# A nanobody against the ribonuclease P protein

The target was the ribonuclease P protein component from Terriglobales.

Target sequence: MSAVPRDQHTFHGYSKEFRLRKHADYDRVYKQGRRQFSQNMTFFVLNRDISGAEPRSVRIGITVGRALGGAVDRNRIKRRMREAVRSGIGLLDPENLPLDIVINPKKPVMKQPFEKLCSEVARGFIQIATQAHAR

Starting nanobody, numbered sequentially: QVQLQESGGGLVQPGGSLRLSCAASGRIFGILAASWFRQAPGKEREFVAVAAFDDGDPFYADSVQGRFTVSRDDAKNTVYLQMNSLKPEDTAVYYCAILAIDPSRRTSSYWGQGTQVTVSS

Folding the sequences together gives this model.
Amino acid sequence: MSAVPRDQHTFHGYSKEFRLRKHADYDRVYKQGRRQFSQNMTFFVLNRDISGAEPRSVRIGITVGRALGGAVDRNRIKRRMREAVRSGIGLLDPENLPLDIVINPKKPVMKQPFEKLCSEVARGFIQIATQAHAR
Amino acid sequence: QVQLQESGGGLVQPGGSLRLSCAASGRIFGILAASWFRQAPGKEREFVAVAAFDDGDPFYADSVQGRFTVSRDDAKNTVYLQMNSLKPEDTAVYYCAILAIDPSRRTSSYWGQGTQVTVSS
């Protein structure tokens, strides 16, 4: 008799393998990806070609533009966004969603309660994943 | 510590209905979002439905649109998947995931262990 695999209940958070880190990868997402607009943020999304070396995991990056404030403000925004991503990524099947996603917060993000940011990130992620699977 | 308990699965005839429940045990201050996935034998796990309960309408996979409904009961810290007009193709293990506010006032996501749904005559 077989139990449900326990690894299906493990939340890994926003660990290294789920981060988009290379500048070139950000550039590719901006140039080739599609945009998904939301009230407090924009998502840029690029389907990854997995025909070669094939990580199937999602990779997510965050860019906080200089227009959003000085270094203290931008660091605060980035910490809030990282936490929202950490909380929401577990709603996806992140090990089986080969997308590159870049999130650009907009200025109103500074005024929003954290729960609203989390809901908006979660909704954005699931819409992205649903569109990736609709074809 | 928050844990999810899925229930409501079982054997049902084609055309029947089931309501899956995904109950959060432990202390939480609210469920912000929920998603449902399923995995049929020999297939990859697929998206079924998602709701961000404070923002907008739920989204459903095309294969279940109009037949399945996601909802929550905040008093019970429970998310539901109402499944109507069930078809043999709906046979799978169903998993829920929720985004919740924990007692430390942090948001976290949690996955259930899955519940088997079998649609067969």

The structures were all computed, so every effect on binding is a prediction, not a measurement.

## 1. Leu32Phe/Leu99Ile/Ile101Gly/Ser109Tyr

In the starting nanobody, our first template, CDR1's Leu32 grazed target Glu115 and Ser119. In CDR3, Leu99 packed against target Ser87 and Leu91, Ile101 lay against Glu115, and Ser109 hydrogen-bonded to the backbone of Ser87 and Gly90.

Predicted binding was much weaker. The mutant had no reliable pose, so its contacts could not tell us why.

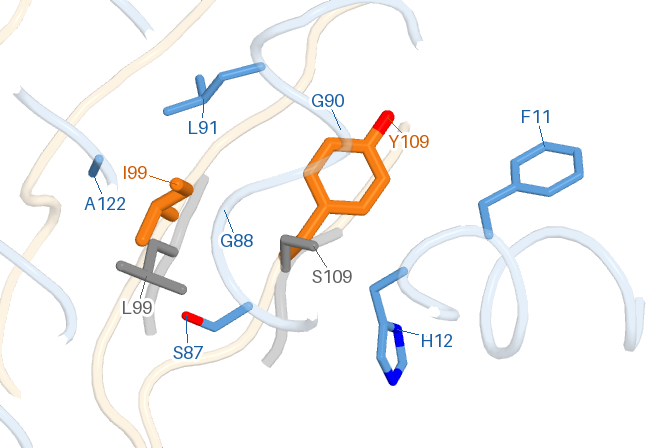
Ser109Tyr and Leu99Ile near target Ser87, Gly90 and Leu91, with old side chains gray, new ones orange and target residues blue. Dashes in these pictures mark polar contacts in a single prediction; the text counts only contacts that most of the models share.

## 2. Thr107Ile

Thr107, in CDR3, hydrogen-bonded to target Ser87 and rested on Cys118.

This change was predicted to boost binding greatly, and the mutant became the template. Isoleucine packed against target Ser87, Phe114, Glu115 and Cys118, with a backbone hydrogen bond to Arg86. The pose shifted, losing salt bridges to target Glu83 and Asp93 but gaining one from nanobody Asp55 to Lys116. Filling this partly hydrophobic patch probably mattered more than keeping a hydroxyl.

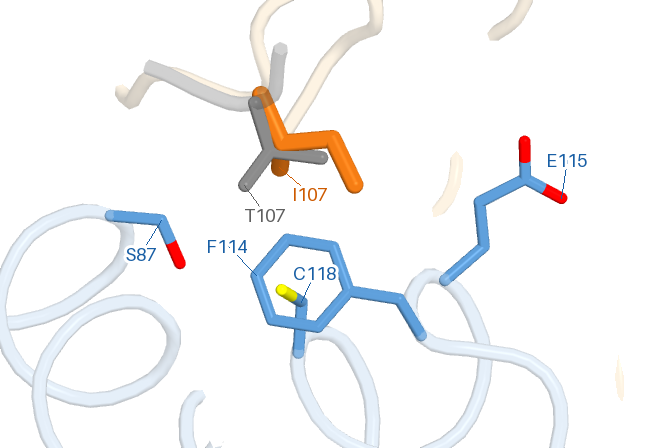
Thr107Ile among target Ser87, Phe114, Glu115 and Cys118.

## 3. Phe59His

Over in CDR2, Phe59 leaned on target Gln127.

The modelled interaction got much weaker. Histidine touched target Thr130 instead, and nanobody Asp55 lost Lys116. The smaller, more polar ring may have held this end of the helix less well.

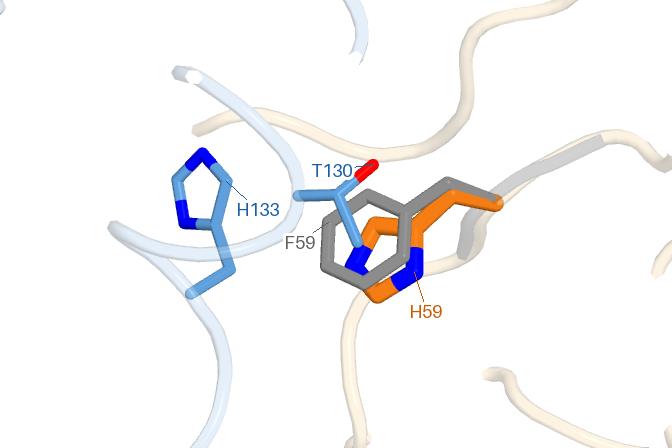
Phe59His near target Thr130 and His133, with the old binder overlaid on the new pose.

## 4. Leu99Val/Ser108Thr

Leu99 now sat against target Ser87 and Cys118, while Ser108 only brushed Arg86 and Ser87.

The pair was predicted to diminish binding sharply. Thr108 stayed peripheral, valine packed on target Leu91 instead, and in the shifted pose nanobody Phe47 left Ile126 and Thr130. Perhaps valine was too short to span the two helices.

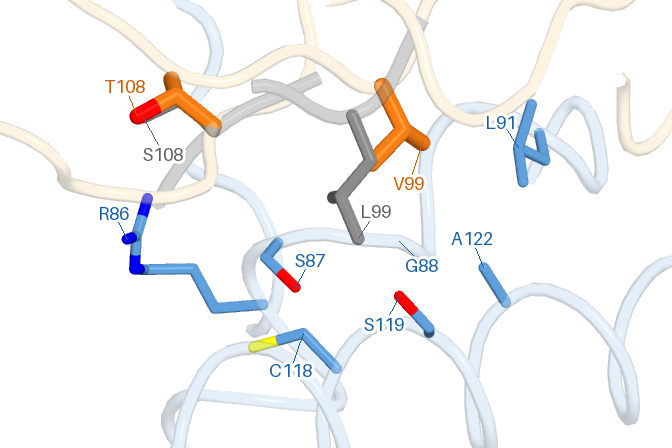
Leu99Val and Ser108Thr near target Arg86, Ser87, Leu91 and Cys118.

## 5. Asp55Asn/Phe59Leu/Leu99Ile/Ser108Thr

CDR2's Asp55 formed salt bridges with target Lys116 and Arg123. Phe59 touched target Gln127, Leu99 touched Ser87 and Cys118, and Ser108 grazed Arg86 and Ser87.

This mutant was predicted to bind far worse. Neutral Asn55 lost both bridges, though Leu59 kept target Gln127 and added Thr130. Like valine, Ile99 moved to target Leu91, hinting that branching near the backbone suited this position poorly.

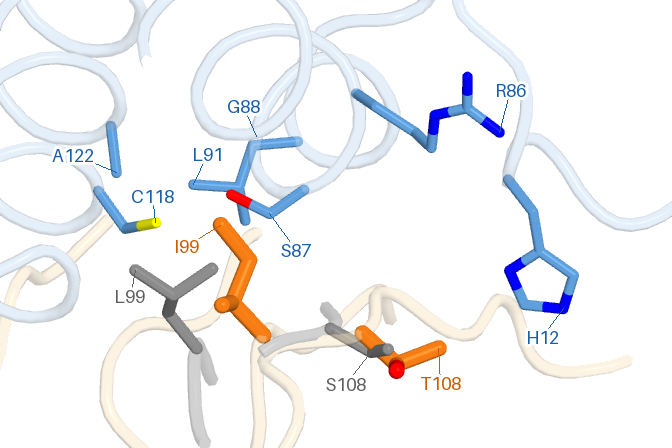
Leu99Ile and Ser108Thr beside target Ser87, Leu91 and Cys118.

## 6. Leu32Ile/Ser35Pro/Gly56Arg/Phe59Ile

Leu32 rested on target Glu115 and Phe59 on Gln127. Ser35 and Gly56 barely reached target Ile126 and Arg123, respectively.

Predicted binding was weaker. Ile32 and Pro35 gained packing as the pose moved, but Ile59 left target Gln127, and Arg56 set a positive charge beside target Arg123. Repulsion plausibly contributed.

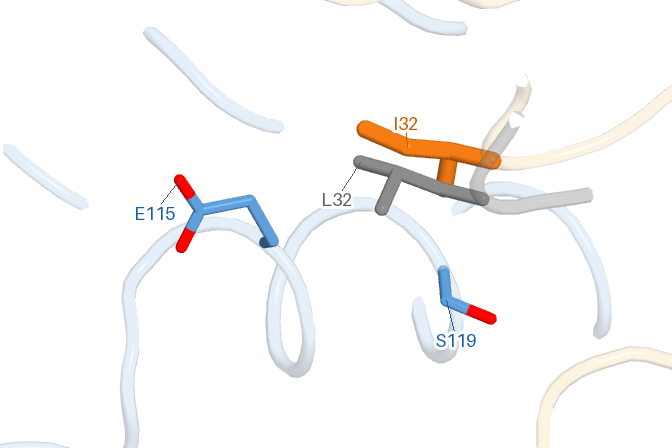
Leu32Ile beside target Glu115 and Ser119.

## 7. Ala52Ser/Arg106Tyr/Ser108Asp/Ser109Ala

CDR2's Ala52 fitted against target Ser119 and Arg123. In CDR3, Arg106 faced the like charge of target Arg86, Ser108 grazed Arg86 and Ser87, and Ser109 hydrogen-bonded to Ser87.

Together these changes were predicted to diminish binding. Ser52 kept its neighbors, Tyr106 found target Val4, and Asp108 paired with Arg6 and Arg86. Ala109, however, lost the bonds to target Ser87 in the shifted pose, which may have outweighed the new salt bridges.

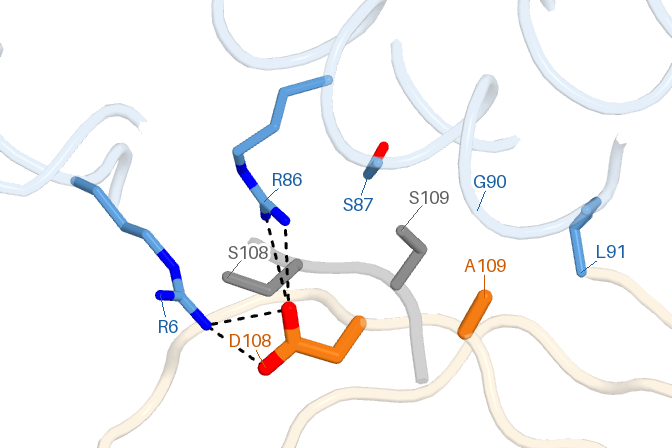
Ser109Ala and Ser108Asp near target Arg6, Arg86, Ser87 and Leu91.

## 8. Gly56Pro/Leu99Pro

Gly56 skimmed target Arg123, and Leu99 lay across Ser87 and Cys118.

The modelled interaction got far weaker. Pro56 made no lasting contact, Pro99 packed on target Leu91, and nanobody Phe47 again left Ile126 and Thr130. Proline restricts the backbone, so either change could have distorted its loop.

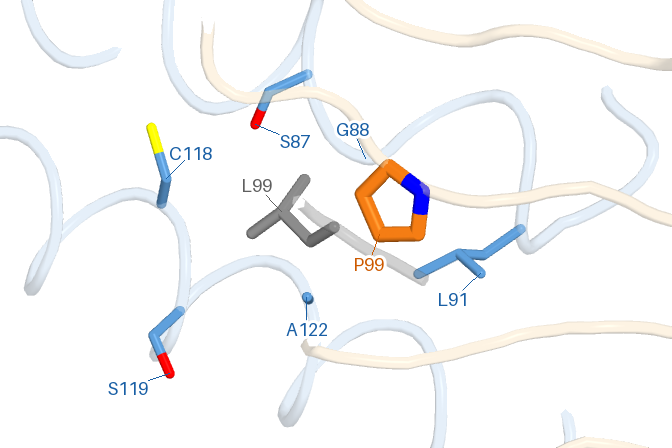
Leu99Pro near target Ser87, Leu91 and Cys118.

## 9. Ile98Leu

Ile98, at the base of CDR3, had only a glancing contact with target Leu91.

The mutant was predicted to bind worse. Leucine touched just as little, so local contacts did not explain this. The pose shifted and nanobody Leu99 lost target Cys118, suggesting that residue 98 helped position the loop.

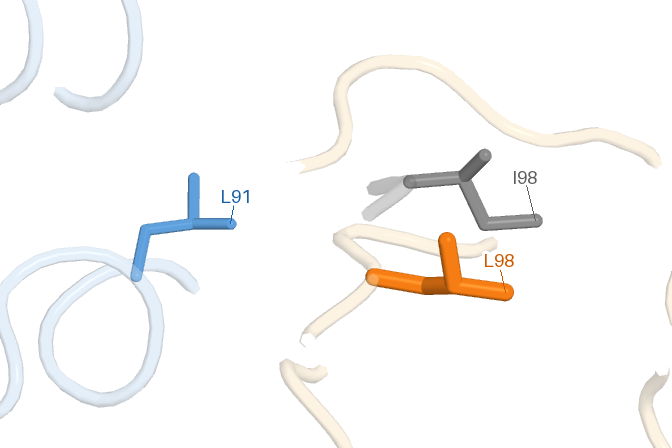
Ile98Leu beside target Leu91.

## 10. Ala52Tyr/Phe59Asn/Ile101Tyr/Arg106Asp

Ala52 touched target Ser119 and Arg123, Phe59 touched Gln127, Ile101 touched Glu115, and Arg106 lay near Arg86.

Predicted binding came out much weaker. Tyr101 kept target Glu115, but Asp106 found no steady partner and Asn59 merely grazed Thr130. Tyr52 traded target Ser119 for Ile126, and its bulk may have forced the accompanying shift in pose.

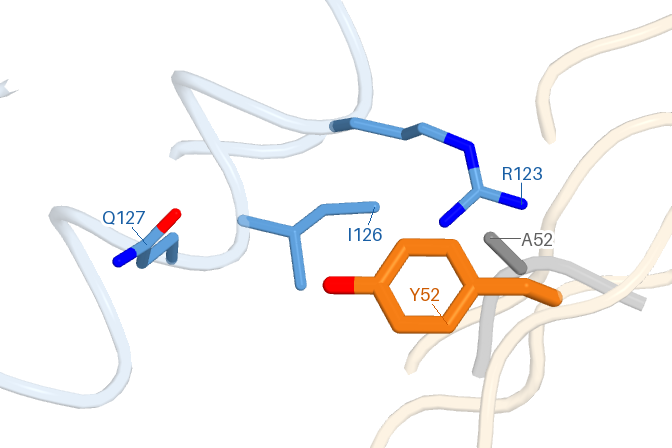
Ala52Tyr near target Arg123, Ile126 and Gln127, with the old binder overlaid on the new pose.

## 11. Ala52Glu/Asp55Gln/Gly56Glu/Ser109Met

Ala52, Asp55 and Gly56 clustered around target Arg123, with Asp55 also bridging to Lys116. Ser109 bonded to target Ser87.

This mutant, too, was predicted to bind much worse. Both glutamates formed salt bridges with target Arg123, but Gln55 lost contact. Met109 gave up target Ser87, and nanobody Trp111 lost its bond to Gly90. The added charge pairs apparently could not offset those losses.

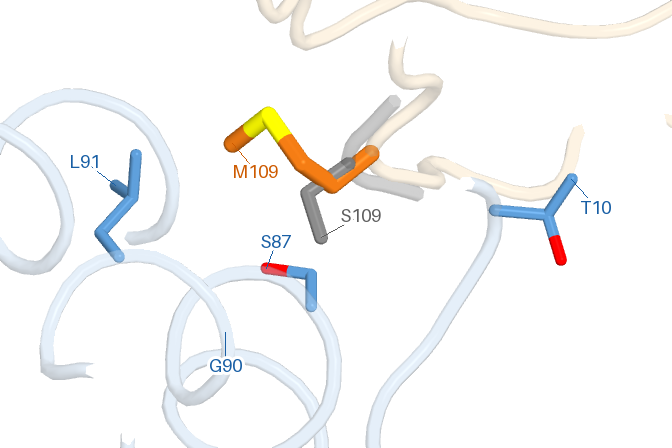
Ser109Met near target Ser87, Gly90 and Leu91.

## 12. Ala52Leu/Gly56Val/Ile101Thr/Ser108Gly

Ala52 packed on target Ser119 and Arg123, and Ile101 on Glu115. Gly56 and Ser108 made only fleeting contacts.

The set was predicted to diminish binding greatly. In a shifted pose, Leu52 lost target Ser119, Thr101 barely reached Glu115, and Val56 and Gly108 remained marginal. Too much bulk at 52 and too little at 101 were both plausible causes.

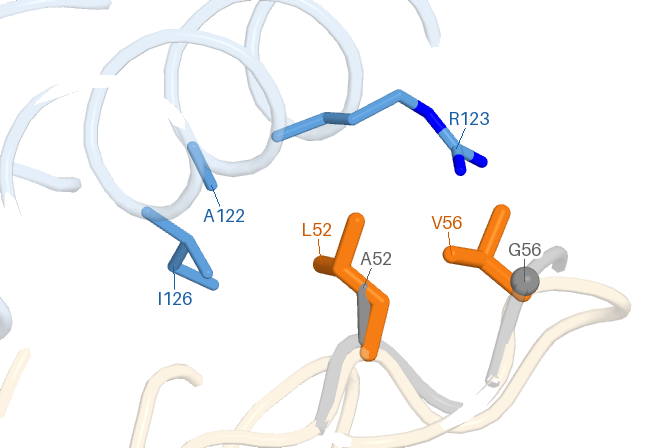
Ala52Leu and Gly56Val near target Ala122, Arg123 and Ile126, with the old binder overlaid on the new pose.

## 13. Ala52Thr/Asp55Ser

Ala52 sat against target Ser119 and Arg123, while Asp55 paired with Lys116 and Arg123.

The modelled interaction got weaker. The pose moved, Thr52 lost target Ser119, and Ser55 retained only a backbone hydrogen bond to Arg123. Either lost charge or extra bulk could have been responsible.

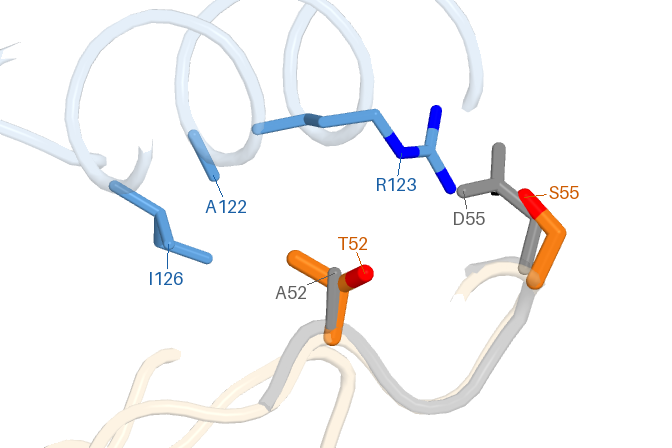
Asp55Ser and Ala52Thr near target Arg123 and Ile126, with the old binder overlaid on the new pose.

## 14. Ala52Gln

Here Ala52, with its contacts to target Ser119 and Arg123, was changed alone.

Predicted binding was far weaker. Glutamine reached target Arg123 and Ile126 but left Ser119. Every replacement tried here was larger than alanine, and this isolated one gave the best evidence that space was tight.

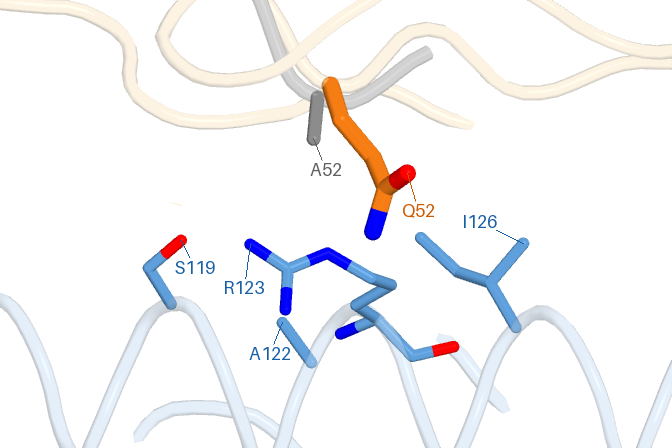
Ala52Gln near target Ser119, Arg123 and Ile126, with the old binder overlaid on the new pose.

## 15. Ala33Leu/Asp57Pro

CDR1's Ala33 hardly reached target Ala122, and CDR2's Asp57 just grazed Arg123.

The mutant was predicted to bind better and became the template. Leu33 packed against target Ala122, Arg123 and Ile126, while Pro57's backbone accepted a hydrogen bond from Arg123. Better filling and a stiffer loop may both have helped. Nanobody Val50 lost target Ile126 and Asp55 lost Lys116, so neither contact appeared essential.

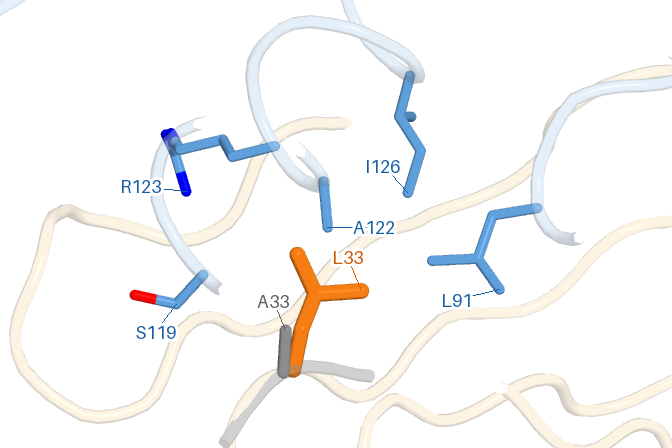
Ala33Leu against target Ala122, Arg123 and Ile126.

## 16. Leu33Tyr/Tyr110Phe

Leu33 covered target Ala122, Arg123 and Ile126, whereas CDR3's Tyr110 had no stable contact.

These changes were predicted to diminish binding. Tyr33 touched the same three residues and Phe110 remained unengaged, leaving no obvious explanation. A rigid ring may simply have fitted less well than leucine.

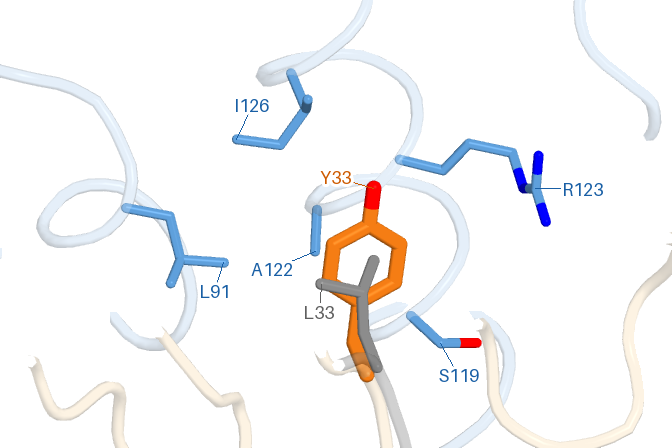
Leu33Tyr against target Ala122, Arg123 and Ile126.

## 17. Gly56Glu/Pro103Thr/Arg106Tyr/Ser109Val

Gly56 skimmed target Arg123, Pro103 had no steady partner, and Arg106 faced Arg86. Ser109 shared a backbone hydrogen bond with target Ser87 and touched Leu91.

The modelled interaction got stronger, and these changes were kept. Glu56 formed a salt bridge with target Arg123, while Thr103 stayed unengaged. Tyr106 removed a like-charge pairing, packing against and hydrogen-bonding to target Thr10 and Arg86. Val109 preserved the bond to target Ser87 and packed on Gly88, Gly90 and Leu91. Glu56 and Tyr106 had each appeared in a losing mutant, so context probably mattered, and no single change could take the credit.

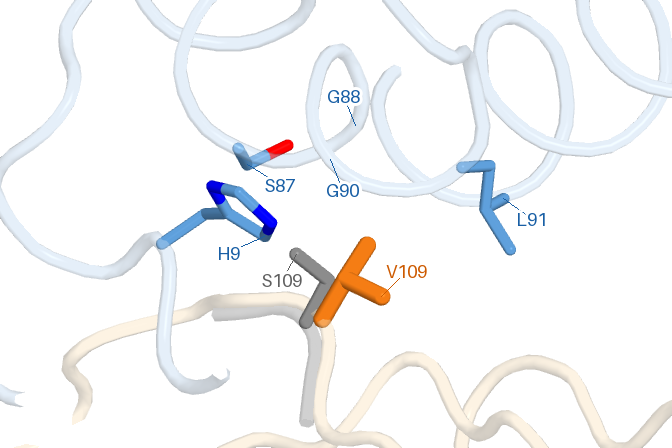
Ser109Val against target Ser87, Gly88, Gly90 and Leu91.

## What the predictions favored

That mutant was the best overall, predicted to bind far better than the starting nanobody, with a confidently modelled interface. It combined Thr107Ile, Ala33Leu/Asp57Pro and Gly56Glu/Pro103Thr/Arg106Tyr/Ser109Val.

Final sequence: QVQLQESGGGLVQPGGSLRLSCAASGRIFGILLASWFRQAPGKEREFVAVAAFDDEPPFYADSVQGRFTVSRDDAKNTVYLQMNSLKPEDTAVYYCAILAIDTSRYISVYWGQGTQVTVSS

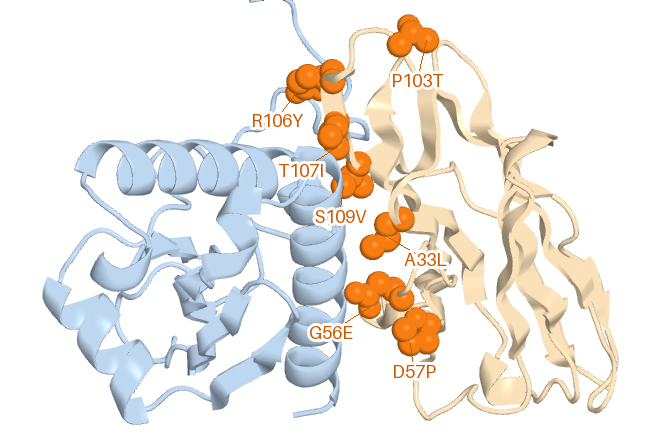
The final complex, with the target pale blue, the binder pale orange and side chains that differ from the start as orange spheres.

The predictions favored aliphatic side chains fitted to the target's helices. The clearest case was Ile107, against target Phe114 and Cys118. Leu99 spanned target Ser87 and Cys118, Leu33 covered Ala122 and Ile126, and Leu32 and Ile101 met Glu115. Val109 and framework Trp111 combined packing on target Leu91 with hydrogen bonds to the target's backbone, while Phe37, Phe47 and Phe59 covered the stretch from Ile126 to Thr130.

Around the target's arginines, the favored design offered an acid at 56 and a backbone acceptor at 57 for Arg123, and a tyrosine at 106 for Arg86.

The predictions argued against enlarging Ala52 or replacing Phe59 or Ile98. With less certainty, since those changes came in groups, they also disfavored replacing Leu99, neutralizing Asp55, or placing a positive charge at 56 or a tyrosine at 33. Extra salt bridges did not rescue mutants that lost their backbone bond to target Ser87.